# Designing a minibinder against a bacterial histidine phosphatase

The target is a bacterial protein of the histidine phosphatase family, and the sequence used here may be one domain of it.

Target sequence: MRESPIVAKTLLILRHAKSSWNHPQLSDHARPLNTRGQKAAPRMGQLIYVEDLVPDVILSSTARRALETAEIVAEASGFAGEIIQLDDLYHGWPSDYLNVLRPLPDDIHIALVVGHNPGVEALLEILTDETEPMPTAALAHLKLPINSWNQLTDETEGELLNLWRPRGLPG

Starting minibinder, 76 residues: VLEELKKEDIFYPGGIMEDGKFVDYVELYEKTKNMTKEELEAYIAEVEAEMEANPEDKFYYKAILSFLQYRLLRLR

Computed backbone of the complex, before any changes:
Amino acid sequence: MRESPIVAKTLLILRHAKSSWNHPQLSDHARPLNTRGQKAAPRMGQLIYVEDLVPDVILSSTARRALETAEIVAEASGFAGEIIQLDDLYHGWPSDYLNVLRPLPDDIHIALVVGHNPGVEALLEILTDETEPMPTAALAHLKLPINSWNQLTDETEGELLNLWRPRGLPG
Amino acid sequence: VLEELKKEDIFYPGGIMEDGKFVDYVELYEKTKNMTKEELEAYIAEVEAEMEANPEDKFYYKAILSFLQYRLLRLR
Repeated sequence: MRESPIVAKTLLILRHAKSSWNHPQLSDHARPLNTRGQKAAPRMGQLIYVEDLVPDVILSSTARRALETAEIVAEASGFAGEIIQLDDLYHGWPSDYLNVLRPLPDDIHIALVVGHNPGVEALLEILTDETEPMPTAALAHLKLPINSWNQLTDETEGELLNLWRPRGLPG
Repeated sequence: VLEELKKEDIFYPGGIMEDGKFVDYVELYEKTKNMTKEELEAYIAEVEAEMEANPEDKFYYKAILSFLQYRLLRLR
């Protein structure tokens, strides 16, 4: 049997942009972005475009703050596909992210997940052994040594190539 | 923990509202701060069972579980 060469997959992990606490009548799930979040999200989308990281698919928590972040990033990055909205990513834990990534078709090379802490920091740590903080709108760029998404496990040894924060961006 | 949650845009004074229910992070912290790993695992299992039994409150329980899993991780 010939062994197929490993073709790396790219995982982008984005924590939702900063949300508003000015609506006490709303559930947590329904809280929108605040002004700072609305400014940060397009900058992260523009970064994705400039870095040639426009995803093939975006998987987002259904929380309003996450979905607004995903929509703004999609527009600013030039992403043209459908944003897949997943309740399981609301307060998701690493297993929730792995479960939604594993069924992805193999012609997906770059996947973006948009979610919440502490789950996204835990996901970064499990996949890369890095304990980096992810403030709101932080974007982690991971290289996964897999040739199919169904090979993705909590033992996958990914590499953290970049971690961008909106405050650290040029301009 | 509570200071970290505040900095991370998770904390609203004392807790959050989800599915018409209040998730009281101060109460959760006080209840769990002296738990052993085994006690916390048992509490997590109890909350998971409650979530499964009450699918209309799924988001409420996910918020609680997210906090408890974070606490369990820090006991390692």

The target's site includes a basic, histidine-rich pocket (R15, H16, K18, R65, H116), an acidic patch (D87, D88, D96) and nonpolar surfaces such as W21, Y90, W93 and P118. The starting binder meets it with a loop around positions 8–12, its first strand and its fourth helix.

All structures and binding outcomes described here come from computation, not experiment. Each variant is made from, and compared with, the working design, meaning the best one so far.

## 1. M17W/Q69N

M17W/Q69N gives higher predicted affinity and becomes the working design. Binder position 17, in the first strand, keeps its backbone hydrogen bond to target D28, and position 69, in helix 4, still rests against target W93. These contacts do not explain the gain, and neither mutation can be credited alone.

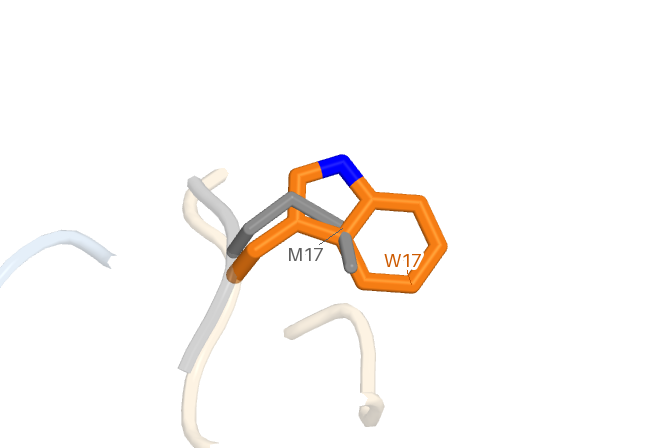
M17W is shown with the old side chain gray and the new one orange, with no target residue (blue in close-ups) near enough to draw. Throughout, dashed lines are the polar contacts of just the one model drawn; a bond that most other predictions lack is treated as absent in the text.

## 2. I10D

With I10D, predicted affinity is higher, and the mutation is carried forward. The loop isoleucine simply lies against target N117. Aspartate forms salt bridges with target R15 and R65, and hydrogen bonds to H16, H116 and the N117 backbone. A small anion probably suits this basic pocket better than a hydrocarbon does.

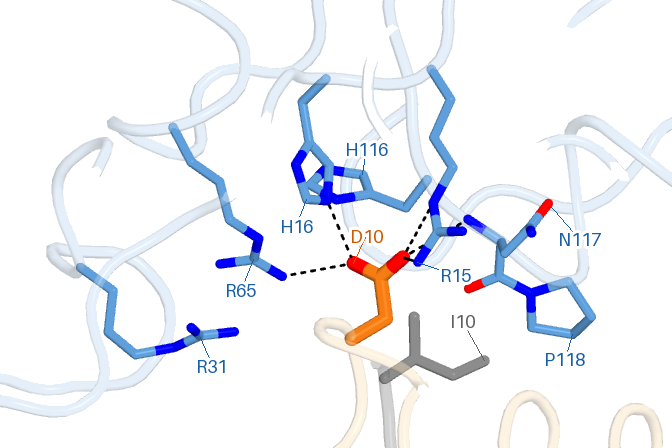
I10D is shown among target R15, H16, R65, H116 and N117.

## 3. F59Y/Y70F

F59Y/Y70F lowers predicted affinity and is set aside. In helix 4, binder Y59 keeps the phenylalanine's contact with target D87 but loses target Y90, while position 70 stays against target P118. One hydroxyl is added and another removed, and this variant cannot separate their effects.

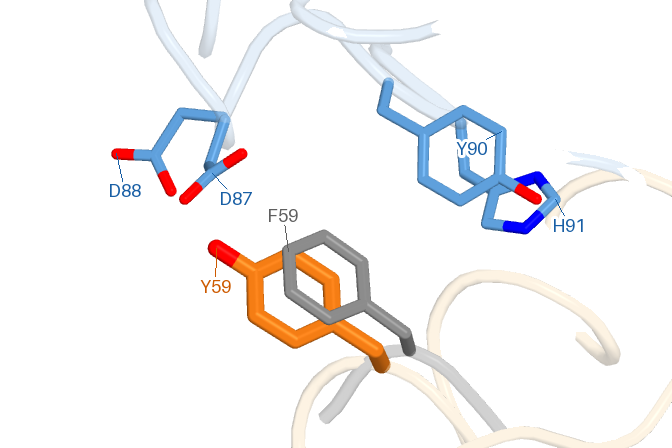
F59Y is shown beside target D87, D88, Y90 and H91.

## 4. E48K/Y70F

Predicted affinity is lower for E48K/Y70F, so the working design stands. Binder position 48, in helix 3, has no lasting target contact with either charge. Binder F70 only grazes target P118, where tyrosine sits firmly, which makes it the likelier cause, though an unproven one.

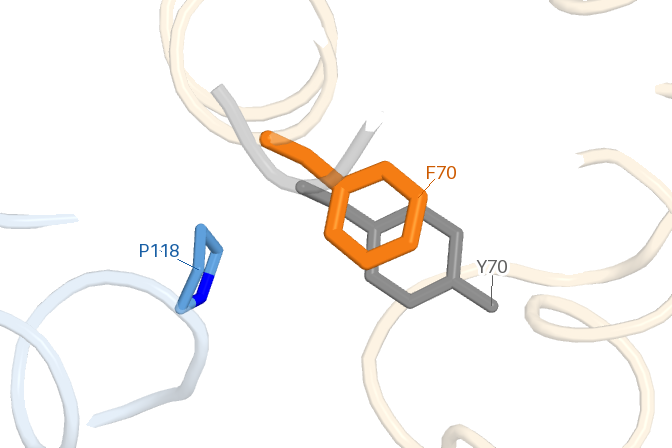
Y70F is shown beside target P118.

## 5. E48K/F59Y/Y70F

E48K/F59Y/Y70F has lower predicted affinity and is dropped. Binder K48 does not engage the target, F70 lies on target P118, and Y59 again loses target Y90. Reversing the charge in helix 3 does not rescue the aromatic pair.

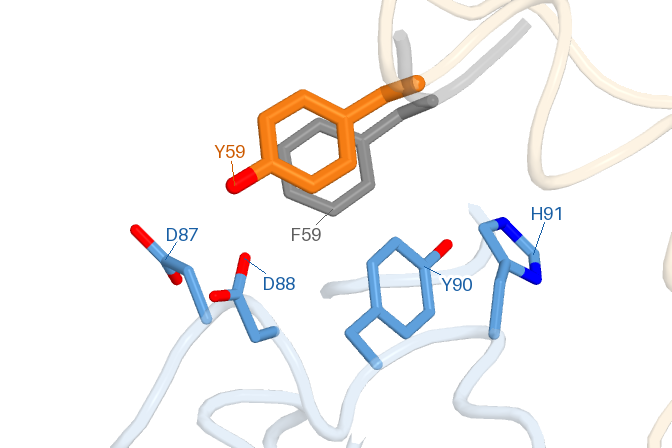
F59Y appears with target D87, D88, Y90 and H91.

## 6. D9S/Y70F

D9S/Y70F makes predicted affinity much lower and is discarded. In the binder loop, D9 forms a salt bridge with target K18 and hydrogen bonds to target S19 and R31. Serine, shorter and neutral, keeps none of these. Binder F70 still meets target P118, so the missing carboxylate probably accounts for much of the drop.

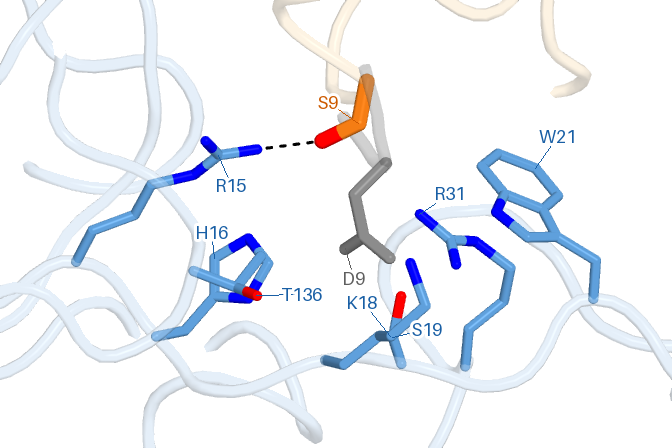
D9S is shown among target K18, S19, R31 and T136.

## 7. D10P/Y12V/Y70I

Predicted affinity is far lower with D10P/Y12V/Y70I, which is not kept. Proline gives up all the pocket contacts of binder D10. Binder V12 retains target W21 but loses R31, and binder I70 stays on target P118. The pose shifts and binder D9 loses its bonds to target K18 and S19, suggesting that the whole loop is unseated.

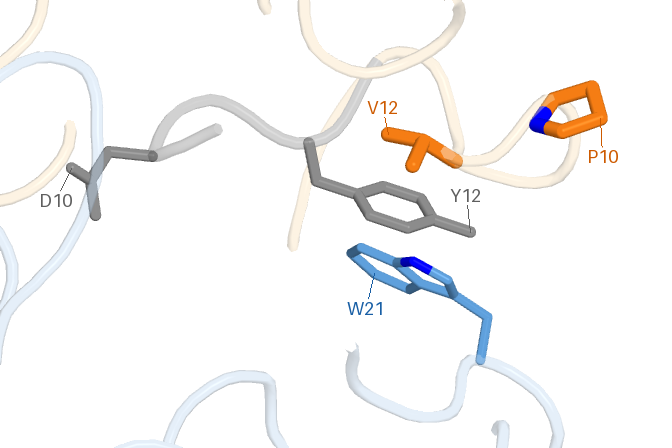
D10P and Y12V are shown near target W21, with the old binder laid onto the new pose.

## 8. Y70F

Y70F alone lowers predicted affinity, leaving the working design unchanged. Contact with target P118 becomes marginal, and binder Y12 and P13 lose their contacts with target R31 and W21, respectively. The hydroxyl has no evident hydrogen-bond partner on the target, so it may help seat this pose indirectly.

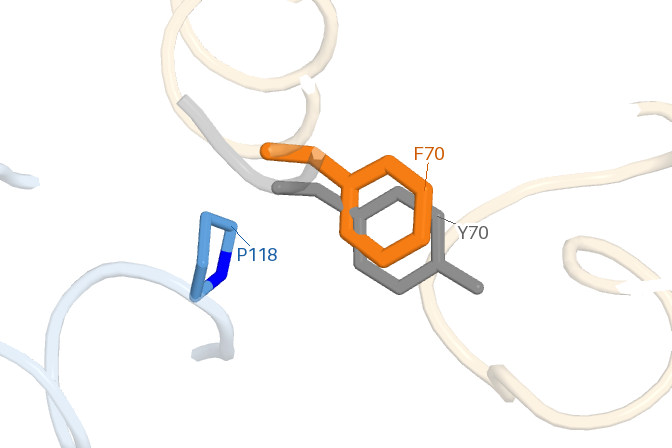
Y70F appears next to target P118.

## 9. D9T/F11W/S66Y

D9T/F11W/S66Y yields much lower predicted affinity and is set aside. Threonine loses the bonds that binder D9 makes to target K18 and S19, and loop position 11 moves from target P118 to W21. In helix 4, binder Y66 gains contact with target H91, N117 and P118, but the pose shifts and binder D10 loses its salt bridge to target R65. The added packing apparently cannot replace the loop's charge pairs.

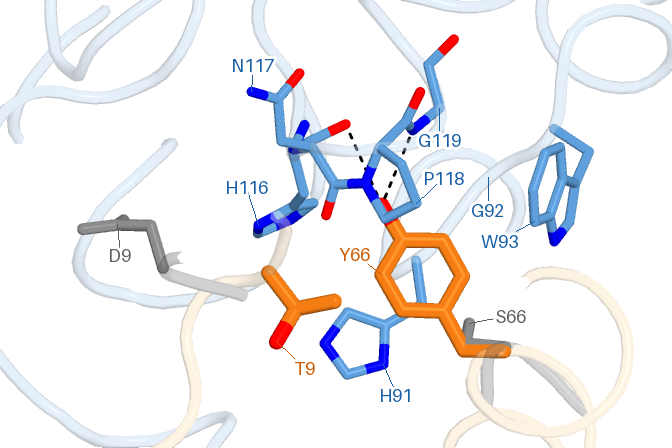
D9T and S66Y are shown with target H91, N117 and P118, with the old binder overlaid on the new pose.

## 10. A45E

A45E leaves predicted affinity about the same and is not adopted. Neither alanine nor glutamate at this helix 3 position makes lasting contact with the target, which fits the neutral result.

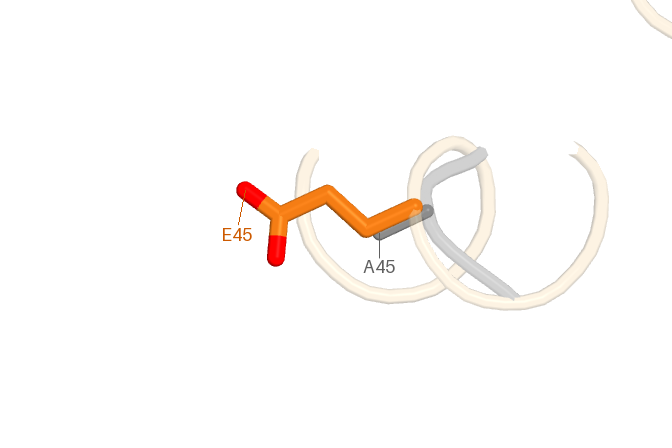
A45E is shown with no target residue close enough to draw.

## 11. N69W

For N69W, predicted affinity is lower, so asparagine stays. Both side chains lie against target W93, but with tryptophan, binder Y12, P13 and E18 lose interactions with target R31, W21 and H91, respectively. The bulky ring may alter how the binder sits, at a cost that new strand contacts do not offset.

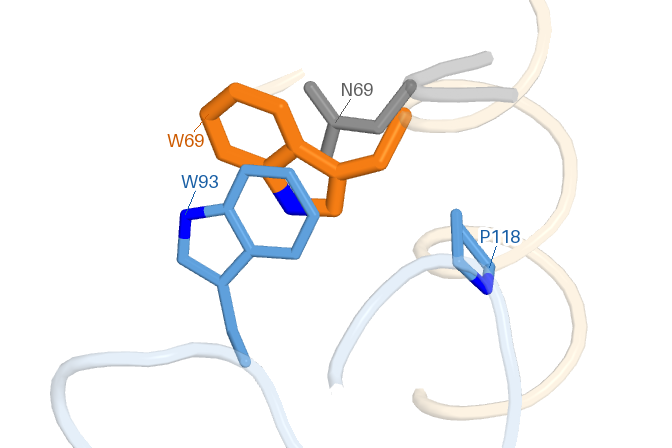
N69W is shown beside target W93 and P118.

## 12. D9Y/K62H

D9Y/K62H sends predicted affinity much lower and is discarded. Binder Y9 finds no stable partner, the pose shifts, and binder D10 lets go of target R15 and H16. In helix 4, histidine loses the salt bridge from binder K62 to target D96. Charge pairing suffers in both regions, so either mutation could be responsible.

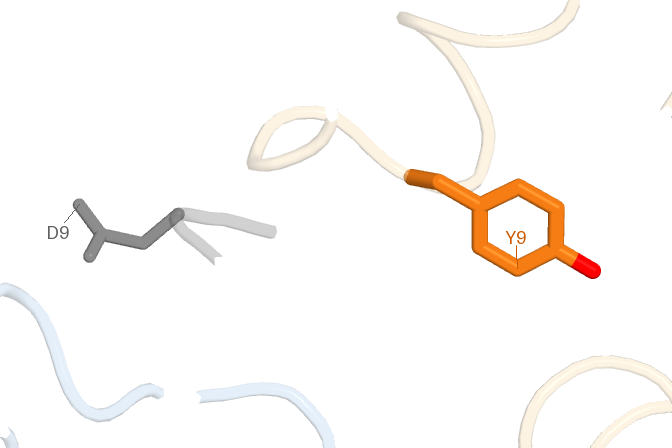
D9Y is shown with the old binder laid onto the new pose and no target residue near enough to draw.

## 13. K6L/D10P/P13D

Predicted affinity is lower with K6L/D10P/P13D, and the working design stands. Binder position 6, in helix 1, loses a faint contact with target W21, and loop position 13 loses a firmer one. Binder P10 trades the pocket's polar bonds for contact with target H91. Binder D9 switches from target K18 to R65, perhaps partly replacing D10 and making the loss smaller than in variant 7.

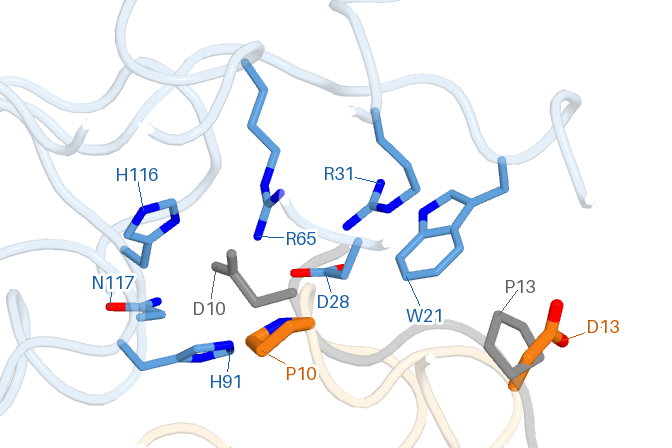
D10P and P13D are shown among target W21, D28, R65 and H91.

## 14. D10Y/A63Y/R74N

D10Y/A63Y/R74N gives far lower predicted affinity and is dropped. Beforehand, binder D10 occupies the pocket, while in helix 4, A63 meets target H91 and R74 brushes target E121. The variant cannot be placed reliably on the target, so its contacts are unknown. Replacing the pocket's carboxylate with a large ring is one plausible cause.

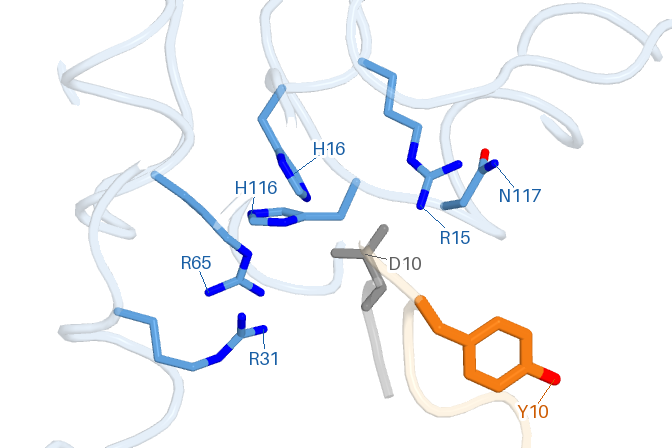
D10Y is shown with target R15, H16, R65 and H116.

## 15. F59S/K62N/R76T

With F59S/K62N/R76T, predicted affinity is much lower, and nothing is carried forward. Binder S59 loses the ring's packing against target D87 and Y90. Binder N62 loses the salt bridge to target D96 and hydrogen bonds to the D88 and Y90 backbones, and the terminal T76 loses a salt bridge to target E125. Small neutral residues seem a poor match for these acidic and aromatic surfaces.

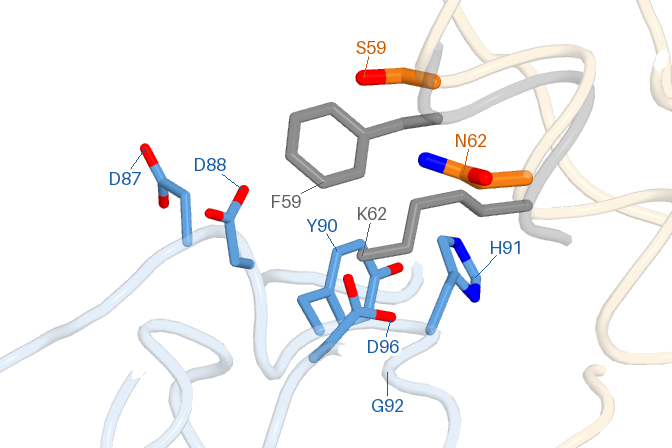
K62N and F59S are shown near target D87, D88, Y90, H91 and D96.

## 16. P13I

P13I makes predicted affinity much lower, so proline stays. Binder P13 rests on target W21, whereas isoleucine makes no lasting contact despite being hydrophobic. Binder Y12 also loses target R31. Proline restricts the backbone, so it may help shape the loop as well as supply a contact.

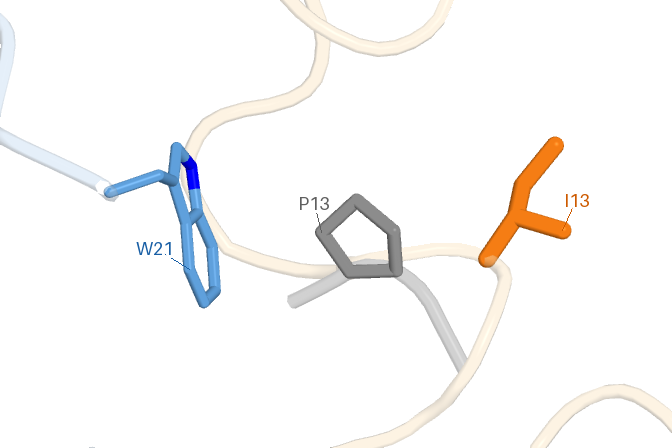
P13I is shown beside target W21.

## 17. K58Y/F59Y/Y70F

K58Y/F59Y/Y70F gives higher predicted affinity and becomes the working design. Binder position 58, in helix 4, gives up its salt bridge to target D88, and the pose shifts. Binder Y59 now hydrogen bonds to target D87 and lies against H29 and Y90. Binder F70 leaves target P118 for a hydrophobic patch of W93, P94 and I126.

Only K58Y distinguishes this from variant 3, so it makes the difference in this background. Since Y58 has no lasting target contact, releasing the salt bridge may permit a pose that suits the other two rings.

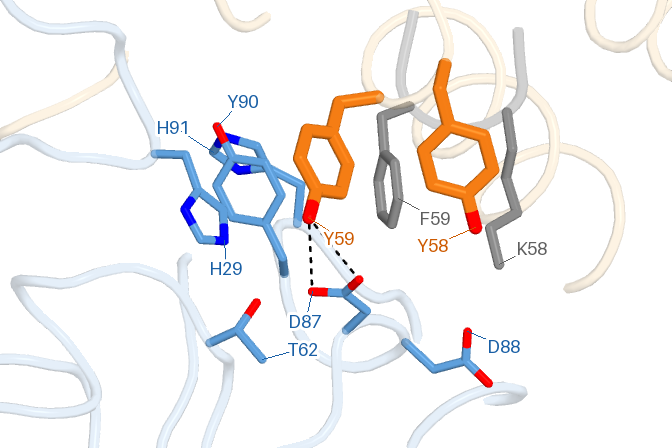
F59Y and K58Y are shown with target H29, D87, D88 and Y90, with the old binder overlaid on the new pose.

## The final design

Variant 17 is the best overall, with much higher predicted affinity than the start. It carries I10D/M17W/K58Y/F59Y/Q69N/Y70F.

Final sequence: VLEELKKEDDFYPGGIWEDGKFVDYVELYEKTKNMTKEELEAYIAEVEAEMEANPEDYYYYKAILSFLNFRLLRLR

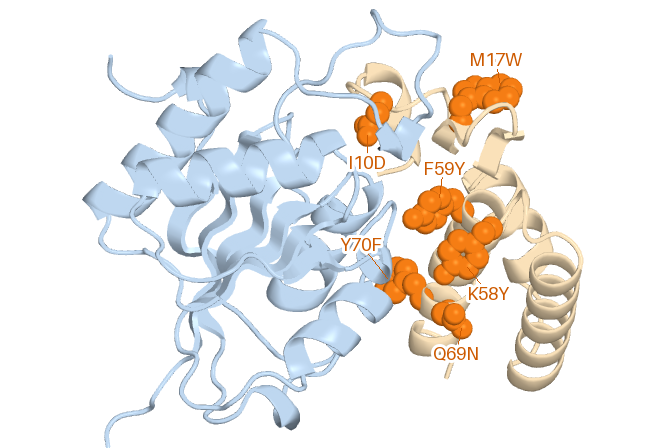
The final complex is shown with the target pale blue, the binder pale orange and the side chains that differ from the start as orange spheres.

## What this target wants from a binder

The predictions favor aspartates at binder positions 9 and 10, with D9 engaging target K18 and S19, and D10 engaging target R15, H16 and R65. They also favor keeping proline at position 13, possibly to shape that loop.

Along helix 4, they favor an aromatic ring at 59 against target D87 and Y90, and lysine at 62 by the acidic patch, where it finally pairs with target D88. Binder Y59 and F70 are favored only alongside K58Y, in the pose that brings F70 to target W93, P94 and I126. That pose also places binder Y25 and F67 on target W93, and pairs binder R74 with target D154.

The predictions argue against replacing either loop aspartate with a neutral residue, putting tryptophan at 69, or making positions 59, 62 and 76 small and neutral together. The helix 3 mutations tried, which make no lasting target contact, bring no predicted gain.